# Designing a minibinder against the Veg protein

A tyrosine stands out on a loop of our target, the Veg protein from Lachnospiraceae. A helical minibinder of 92 residues lays its second helix against this loop and its first along a nearby strand.

Target sequence: MGKVDVKAVRNAVYRAIGSRVVVKANRGRHRFDVNEGVIKEVYPHLFMIQLNDSEDDTAKTVSYTYTDILTKDVQLQLCVE

Starting binder: SSPIEKLEKFAGQMITRLAHKVKGIKDKKEERKVVKERLKEHKLFAKEFIEHHKEKNKDSPKAIAQLEQYEKKLEKQTVDDLAKLVKAKQKQ

Co-folded model of the target and the binder:
């Protein structure tokens, strides 16, 4: 267990508002959904990513807690462009 | 989408993730603890989200009333209520 806390993770996400990210979300039993999206809204306990979905003409929005990042139930990586 | 639609979507995502997360937990006390902590976290988020959108929509009494009605409903939601929804989701 590291010394990284919710505040540090939240600050990093706040600084990345509007950034495009790869979202790797744990579905259980070592299965992961990998999607790309944009960090849209950030709140003290939760943040939202707007995903692109090739089967849908509207963008999907998903939410995660900062605890989800700490437990690695979701992993975000900034897209370089 | 409206703030209420977003709140309902986030609640559904919570239920789905809880269904996956607690599936392997055999200890009923531990399962209840996981559900309880996630509900507490969701209520804190929802309170902040609702306050933000009430300010944003302060010139619309209808929007404010809908947000306050949802907040009241959420405040009454118990761990047992959420646990039932999680079990129902696991059966899908």
């Amino acid at each position: 267990m590291g010394k990284v806390d919710v505040k540090a993770v939240r600050n990093a996400v706040y600084r990345a508002i509007g950034s495009r990210v790869v979202v790797k979300a744990n579905r259980g039993r070592h299965r992961f959904d990998v999607n790309e999206g944009v960090i849209k809204e950030v709140y003290p306990h939760l943040f939202m990513i707007q995903l692109n979905d090739s089967e849908d003409d509207t963008a999907k929005t998903v939410s995660y807690t900062y605890t989800d990042i700490l437990t690695k139930d979701v992993q975000l990586q900034l897209c370089v462009e | 989408s409206s703030p209420i639609e977003k709140l309902e979507k986030f609640a559904g995502q919570m239920i789905t993730r809880l269904a996956h997360k607690v599936k392997g937990i055999k200890d009923k006390k531990e399962e209840r603890k996981v559900v309880k902590e996630r509900l507490k976290e969701h209520k804190l988020f929802a309170k902040e989200f609702i306050e933000h959108h009430k300010e944003k929509n302060k010139d619309s009494p209808k929007a404010i009333a809908q947000l306050e009605q949802y907040e009241k409903k959420l405040e009454k939601q118990t761990v047992d209520d959420l646990a039932k929804l999680v079990k129902a989701k696991q059966k899908q």

That tyrosine is target Tyr43, which forms a largely nonpolar patch with Leu46 and Met48. The target strand from Thr61 to Tyr64 offers backbone hydrogen bonds, while Asp68 and Asp73 supply negative charge.

All structures and changes in binding here are predictions, not measurements. Each round makes one or more swaps in the template, the best binder so far.

## Round 1: Phe49→Tyr

Binder Phe49, on helix 2, rests against target Tyr43. With tyrosine in its place, predicted affinity rises, and the variant becomes the template. The new ring keeps that contact and also reaches target Met48, probably covering the patch more fully. Binder Phe45 now meets Met48 too, and binder Arg38 meets target Thr65.

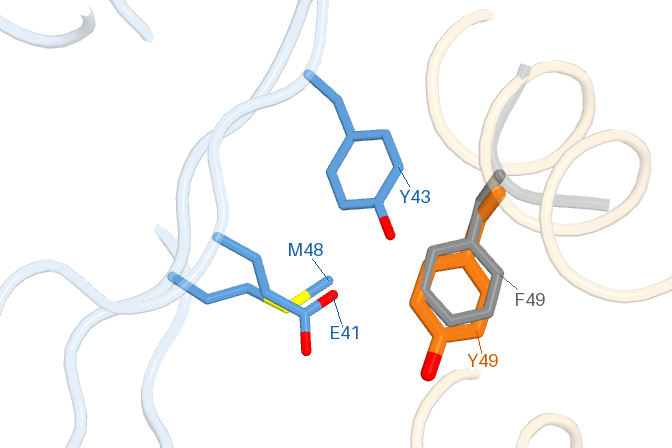
Phe49→Tyr, with the old side chain gray, the new one orange, and target Glu41, Tyr43 and Met48 blue. Only one of the repeated predictions is pictured each time, with dashes for its possible hydrogen bonds; the discussion ignores those that don't recur across predictions.

## Round 2: Phe10→Glu + Gln13→Tyr + Arg17→Gln + Leu44→Pro

On helix 1, Phe10 covers target Met48, Thr61 and Ser63, while Gln13 and Arg17 hydrogen-bond to the strand's backbone. On helix 2, Leu44 touches target His45. Computed binding goes down sharply, and the binder has no reliable placement. A charge on the patch, lost hydrogen bonds or a helix-breaking proline could each be responsible.

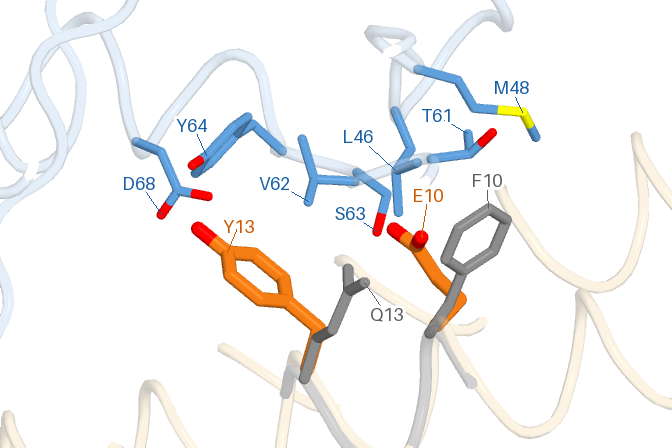
Phe10→Glu and Gln13→Tyr, overlaid on the earlier pose beside target Met48, Thr61 and Ser63.

## Round 3: Lys21→Leu + Phe45→Glu

Binder Lys21, on helix 1, forms a salt bridge with target Asp73, and Phe45, on helix 2, lies against target Tyr43, Leu46 and Met48. The pair of swaps is predicted to destabilize the complex severely. No dependable pose emerges, perhaps because the salt bridge disappears or a carboxylate faces nonpolar side chains.

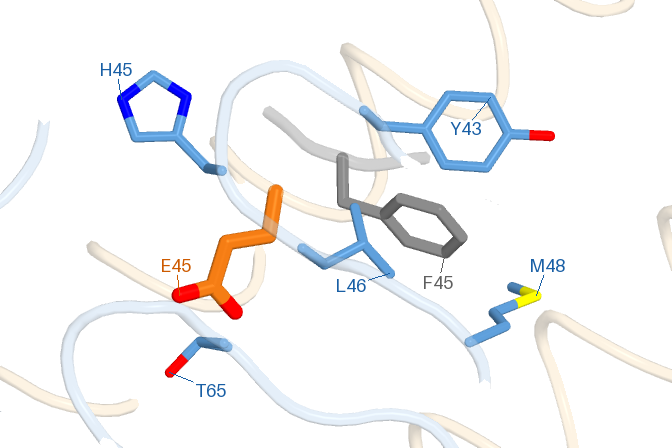
Phe45→Glu with target Tyr43, Leu46 and Met48.

## Round 4: Arg17→Leu

Binder Arg17 hydrogen-bonds to the backbone of target Ser63 and leans on Tyr64. Leucine here is expected to hurt greatly, and the binding mode becomes uncertain. Its side chain cannot form hydrogen bonds, which suggests that this polar link to the strand matters.

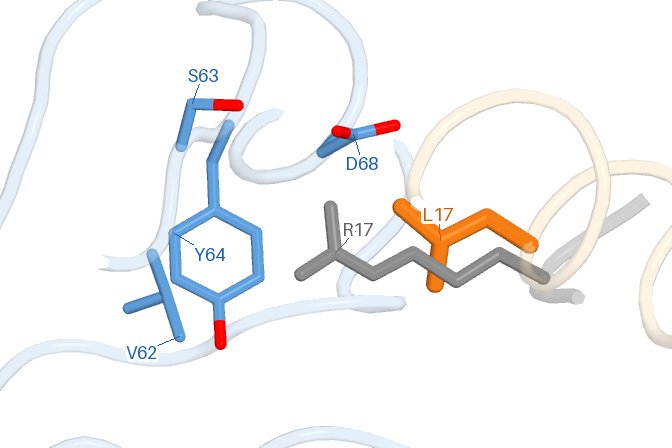
Arg17→Leu near target Ser63, Tyr64 and Asp68.

## Round 5: Lys9→Leu + His20→Asn

On helix 1, Lys9 hydrogen-bonds to the backbone of target Thr61, and His20 grazes target Arg27. Computed binding goes up, so both swaps enter the template. Leu9 settles against Thr61, while Asn20 finds no lasting partner. Leucine may suit threonine's methyl group, but neither swap is tested alone.

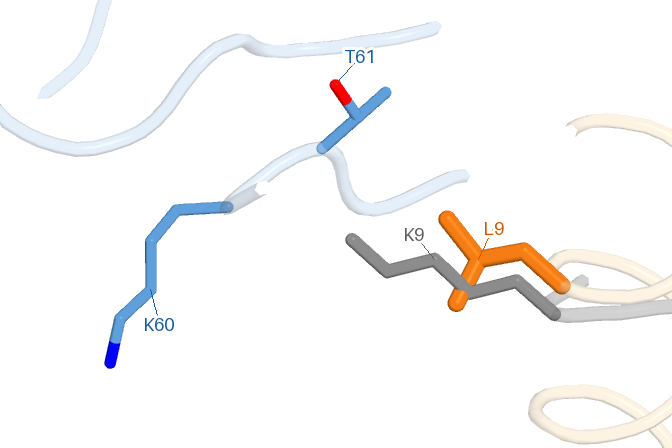
Lys9→Leu beside target Lys60 and Thr61.

## Round 6: Tyr49→His

Binder Tyr49 spans target Tyr43 and Met48. With histidine, predicted affinity falls steeply, and the binder cannot be placed with confidence. This smaller, more polar ring probably covers the patch less well than either phenylalanine or tyrosine.

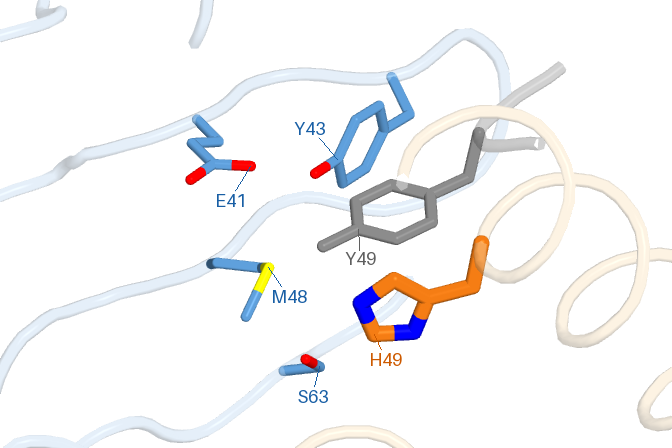
Tyr49→His with target Glu41, Tyr43, Met48 and Ser63.

## Round 7: Phe45→Tyr + Glu48→Ile

Binder Phe45 sits on the nonpolar patch, and Glu48, a helical turn away, touches target Pro44. Together the swaps are expected to hurt badly, leaving no trustworthy pose. The added hydroxyl might crowd the patch, or branched isoleucine might fit the loop poorly.

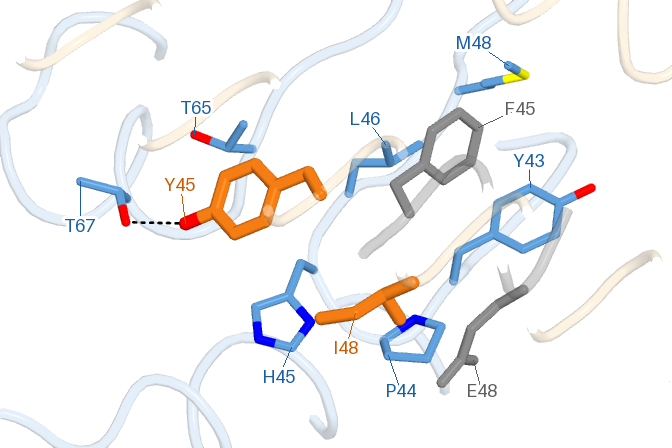
Phe45→Tyr and Glu48→Ile along target Tyr43, Pro44, His45 and Leu46.

## Round 8: Phe10→Leu + Leu44→Ile + Glu48→Phe + His52→Trp

Binder Phe10 contacts target Met48 and the strand, while Leu44, Glu48 and His52 meet target His45, Pro44 and Tyr43, respectively. Predicted affinity falls far below the template's. The new contacts are unresolved; larger rings may overfill the space beside the loop, though any of these swaps could contribute.

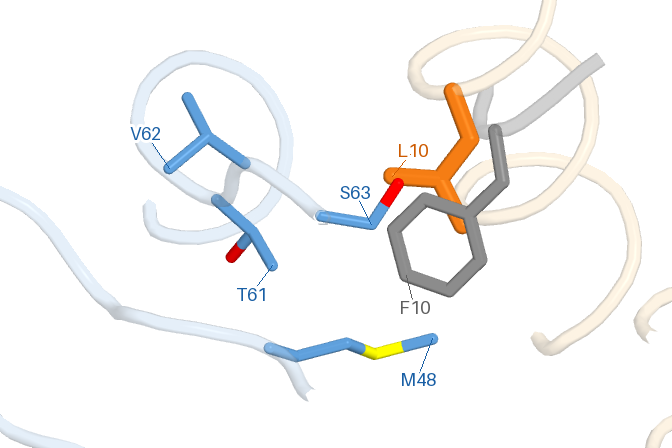
Phe10→Leu facing target Met48, Thr61 and Ser63.

## Round 9: Phe45→Gly

This swap removes the binder ring that contacts target Tyr43, Leu46 and Met48. It is predicted to stabilize the complex and is carried forward.

Gly45 only brushes target His45 and Leu46, but its neighbors adjust. Binder Phe10 reaches target Leu46, and binder Glu48 gains contact with target Tyr43 and a hydrogen bond to the His45 backbone. Binder Arg38 leaves target Thr65. Glycine usually weakens a helix, yet here the freed space may let the surrounding residues fit better.

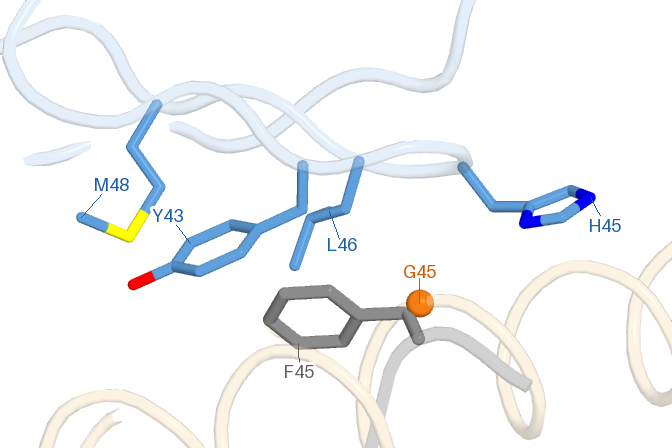
Phe45→Gly with target Tyr43, His45, Leu46 and Met48.

## Round 10: Lys6→Met + Phe10→Met + Arg17→Gln + Lys23→Asp

Binder Lys6 by now only skims target Glu41 and Thr61, and Phe10 covers target Leu46, Met48, Thr61 and Ser63. Arg17 holds the strand, and Lys23, in a binder loop, grazes target Arg29. Predicted affinity rises, and the template takes all four swaps.

Met6 rests on target Thr61, which binder Leu9 releases, and Met10 rests on target Met48. Gln17 preserves arginine's backbone hydrogen bond, something leucine cannot do. Asp23 hydrogen-bonds to the Arg29 backbone and may also relieve charge repulsion. Binder Asn20 now engages target Asn26 and Arg27, and binder Lys21 adds a salt bridge to target Asp68. The credit belongs to the set.

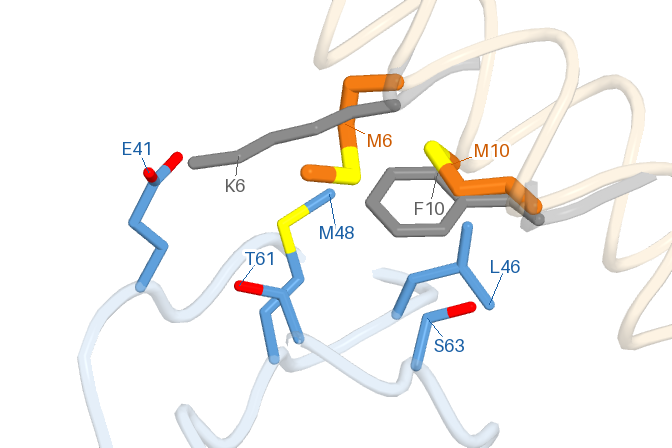
Phe10→Met and Lys6→Met near target Glu41, Met48 and Thr61.

## Round 11: Asn20→His + Lys21→Glu + Glu48→Thr + His52→Phe

Binder Asn20 hydrogen-bonds to the backbone of target Asn26, and Lys21 pairs with target Asp68 and Asp73. Glu48 grips the target loop from Tyr43 to His45, and His52 touches Tyr43. Computed binding goes down a long way, with no clear pose. Reversing the charge beside the aspartates is a plausible cause, as is losing hydrogen bonds to the loop.

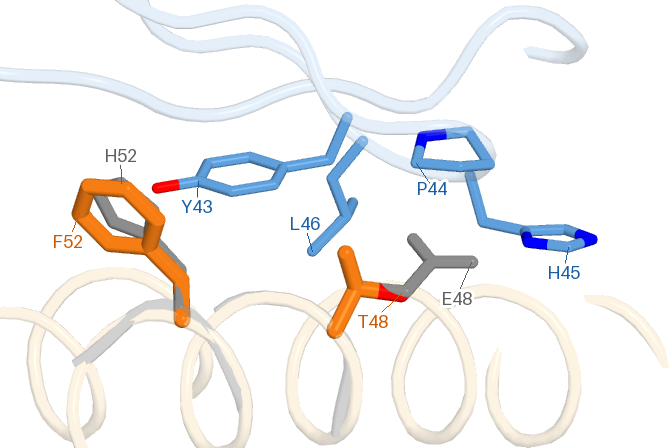
Glu48→Thr and His52→Phe, overlaid on the earlier pose beside target Tyr43, Pro44 and His45.

## Round 12: Asn20→His + Glu41→Asp + Glu48→Met + His53→Arg

Binder Asn20 and Glu48 start with those same contacts. On helix 2, Glu41 touches target Thr65 and hydrogen-bonds to Thr67, while His53 hardly reaches target Tyr43. The combination is predicted to destabilize the complex greatly, and its geometry is uncertain. Methionine cannot reproduce glutamate's hydrogen bonds and aspartate may fall short of Thr67, but neither effect is isolated.

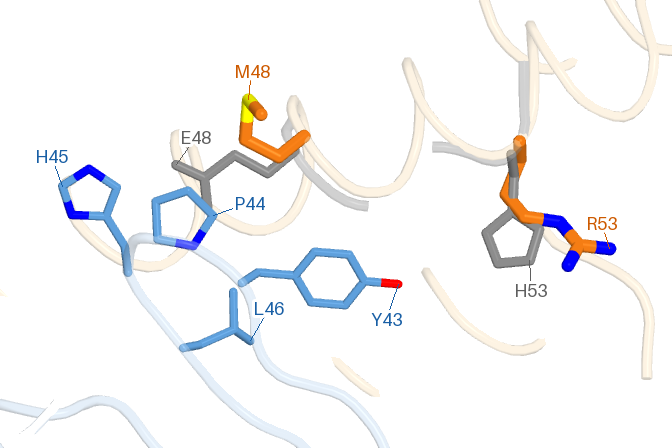
Glu48→Met and His53→Arg with target Tyr43, Pro44 and His45.

## Round 13: Glu8→His + Asp23→Glu + Val34→Ile + Glu71→Leu

Of these binder residues, only Asp23 has a steady partner, the backbone of target Arg29. Predicted affinity is essentially unchanged, so the template stays. Glu23 keeps that bond, adds a salt bridge to Arg29 and touches target Gly28. These extra contacts do not explain the flat result.

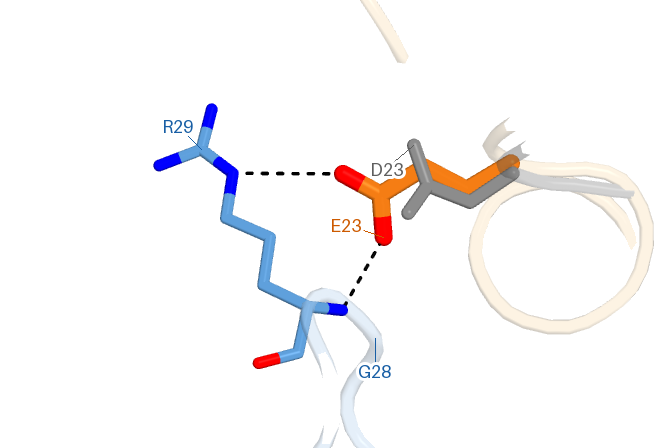
Asp23→Glu beside target Gly28 and Arg29.

## Round 14: Met6→Trp + Lys21→Phe + Leu44→Val + Glu48→Asp

Binder Met6 touches target Thr61, Lys21 bridges the target's aspartates, and Leu44 and Glu48 meet target His45. Computed binding goes down, though less drastically than in the earlier losses.

Val44 and Asp48 retain the loop contacts, and Trp6 reaches target Met48 as binder Met10 loses it. Phe21 touches target Asn26 and Asp73 but cannot form salt bridges, and binder Asn20 loses its backbone hydrogen bond. Those polar losses may outweigh a new bridge from binder Arg38 to target Asp68.

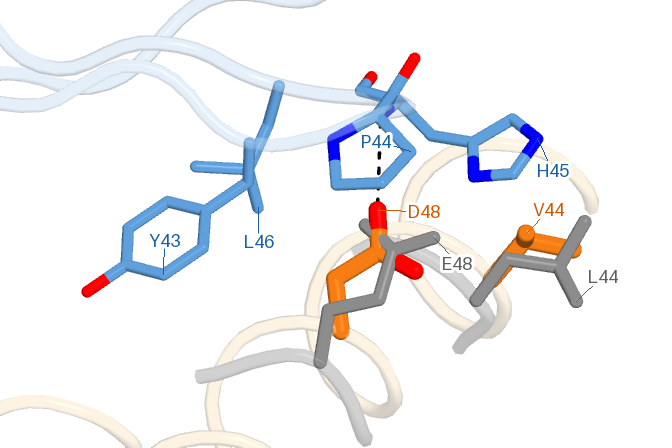
Glu48→Asp and Leu44→Val along target Tyr43, Pro44 and His45.

## Round 15: His52→Ser

Binder His52 lies against target Tyr43. With serine, computed binding holds about level, and the template is retained. Ser52 still touches Tyr43, suggesting that a ring is unnecessary here, although binder Met10 slips off target Met48.

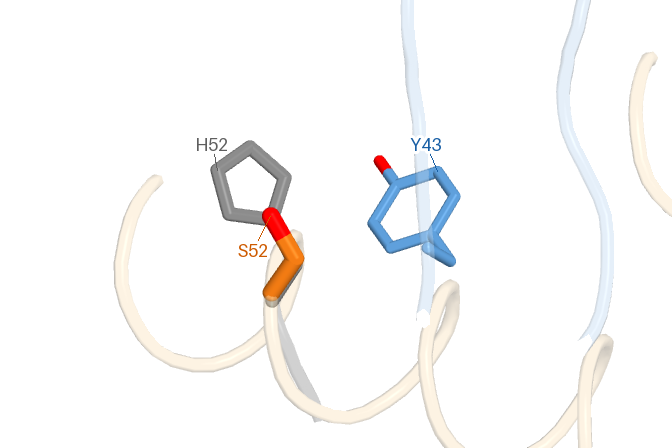
His52→Ser beside target Tyr43.

## Round 16: His52→Leu

Leucine now replaces the same histidine beside target Tyr43. The swap is expected neither to help nor to hurt appreciably, and it is not adopted. Leu52 keeps the contact, so this position appears to accept both polar and nonpolar side chains.

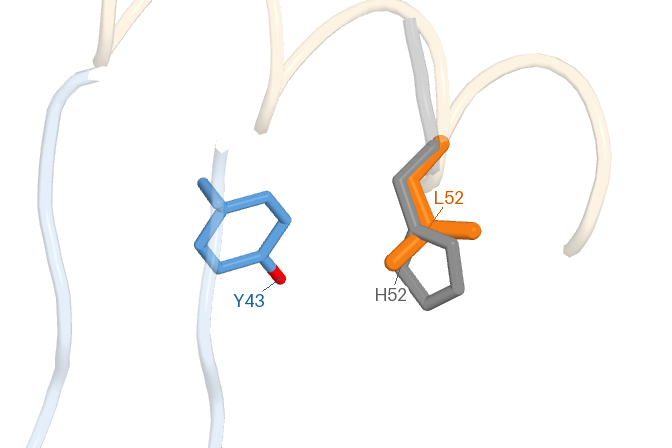
His52→Leu beside target Tyr43.

## What this target wants

The best design is the template from round 10, with predicted affinity far above the start. It carries Lys6→Met + Lys9→Leu + Phe10→Met + Arg17→Gln + His20→Asn + Lys23→Asp + Phe45→Gly + Phe49→Tyr.

Final binder: SSPIEMLELMAGQMITQLANKVDGIKDKKEERKVVKERLKEHKLGAKEYIEHHKEKNKDSPKAIAQLEQYEKKLEKQTVDDLAKLVKAKQKQ

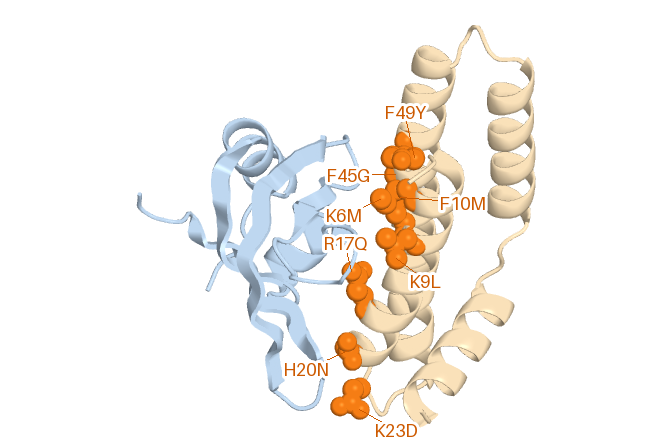
The final complex, with the target pale blue, the binder pale orange, and side chains that differ from the start as orange spheres.

On binder helix 1, the predictions favor hydrogen bonding to the target strand, through Gln13 and either glutamine or arginine at position 17. They also favor a positive residue at 21, facing target Asp68 and Asp73. Methionines at 6 and 10, Asn20 and an acidic residue at 23 complete this side. Apart from position 17, these preferences rest on contacts and combined swaps.

On helix 2, the predictions favor tyrosine at 49 against target Tyr43 and Met48, and glycine over phenylalanine at 45. In the best model, binder Glu48 hydrogen-bonds to target His45 and binder Glu41 to target Thr67, while position 52 appears permissive.

The clearest choices to avoid are leucine at 17 and histidine at 49. Combined swaps also argue, less firmly, against proline within helix 2, glutamate or tyrosine at 45, and removing the positive charge at 21 or the carboxylate at 48.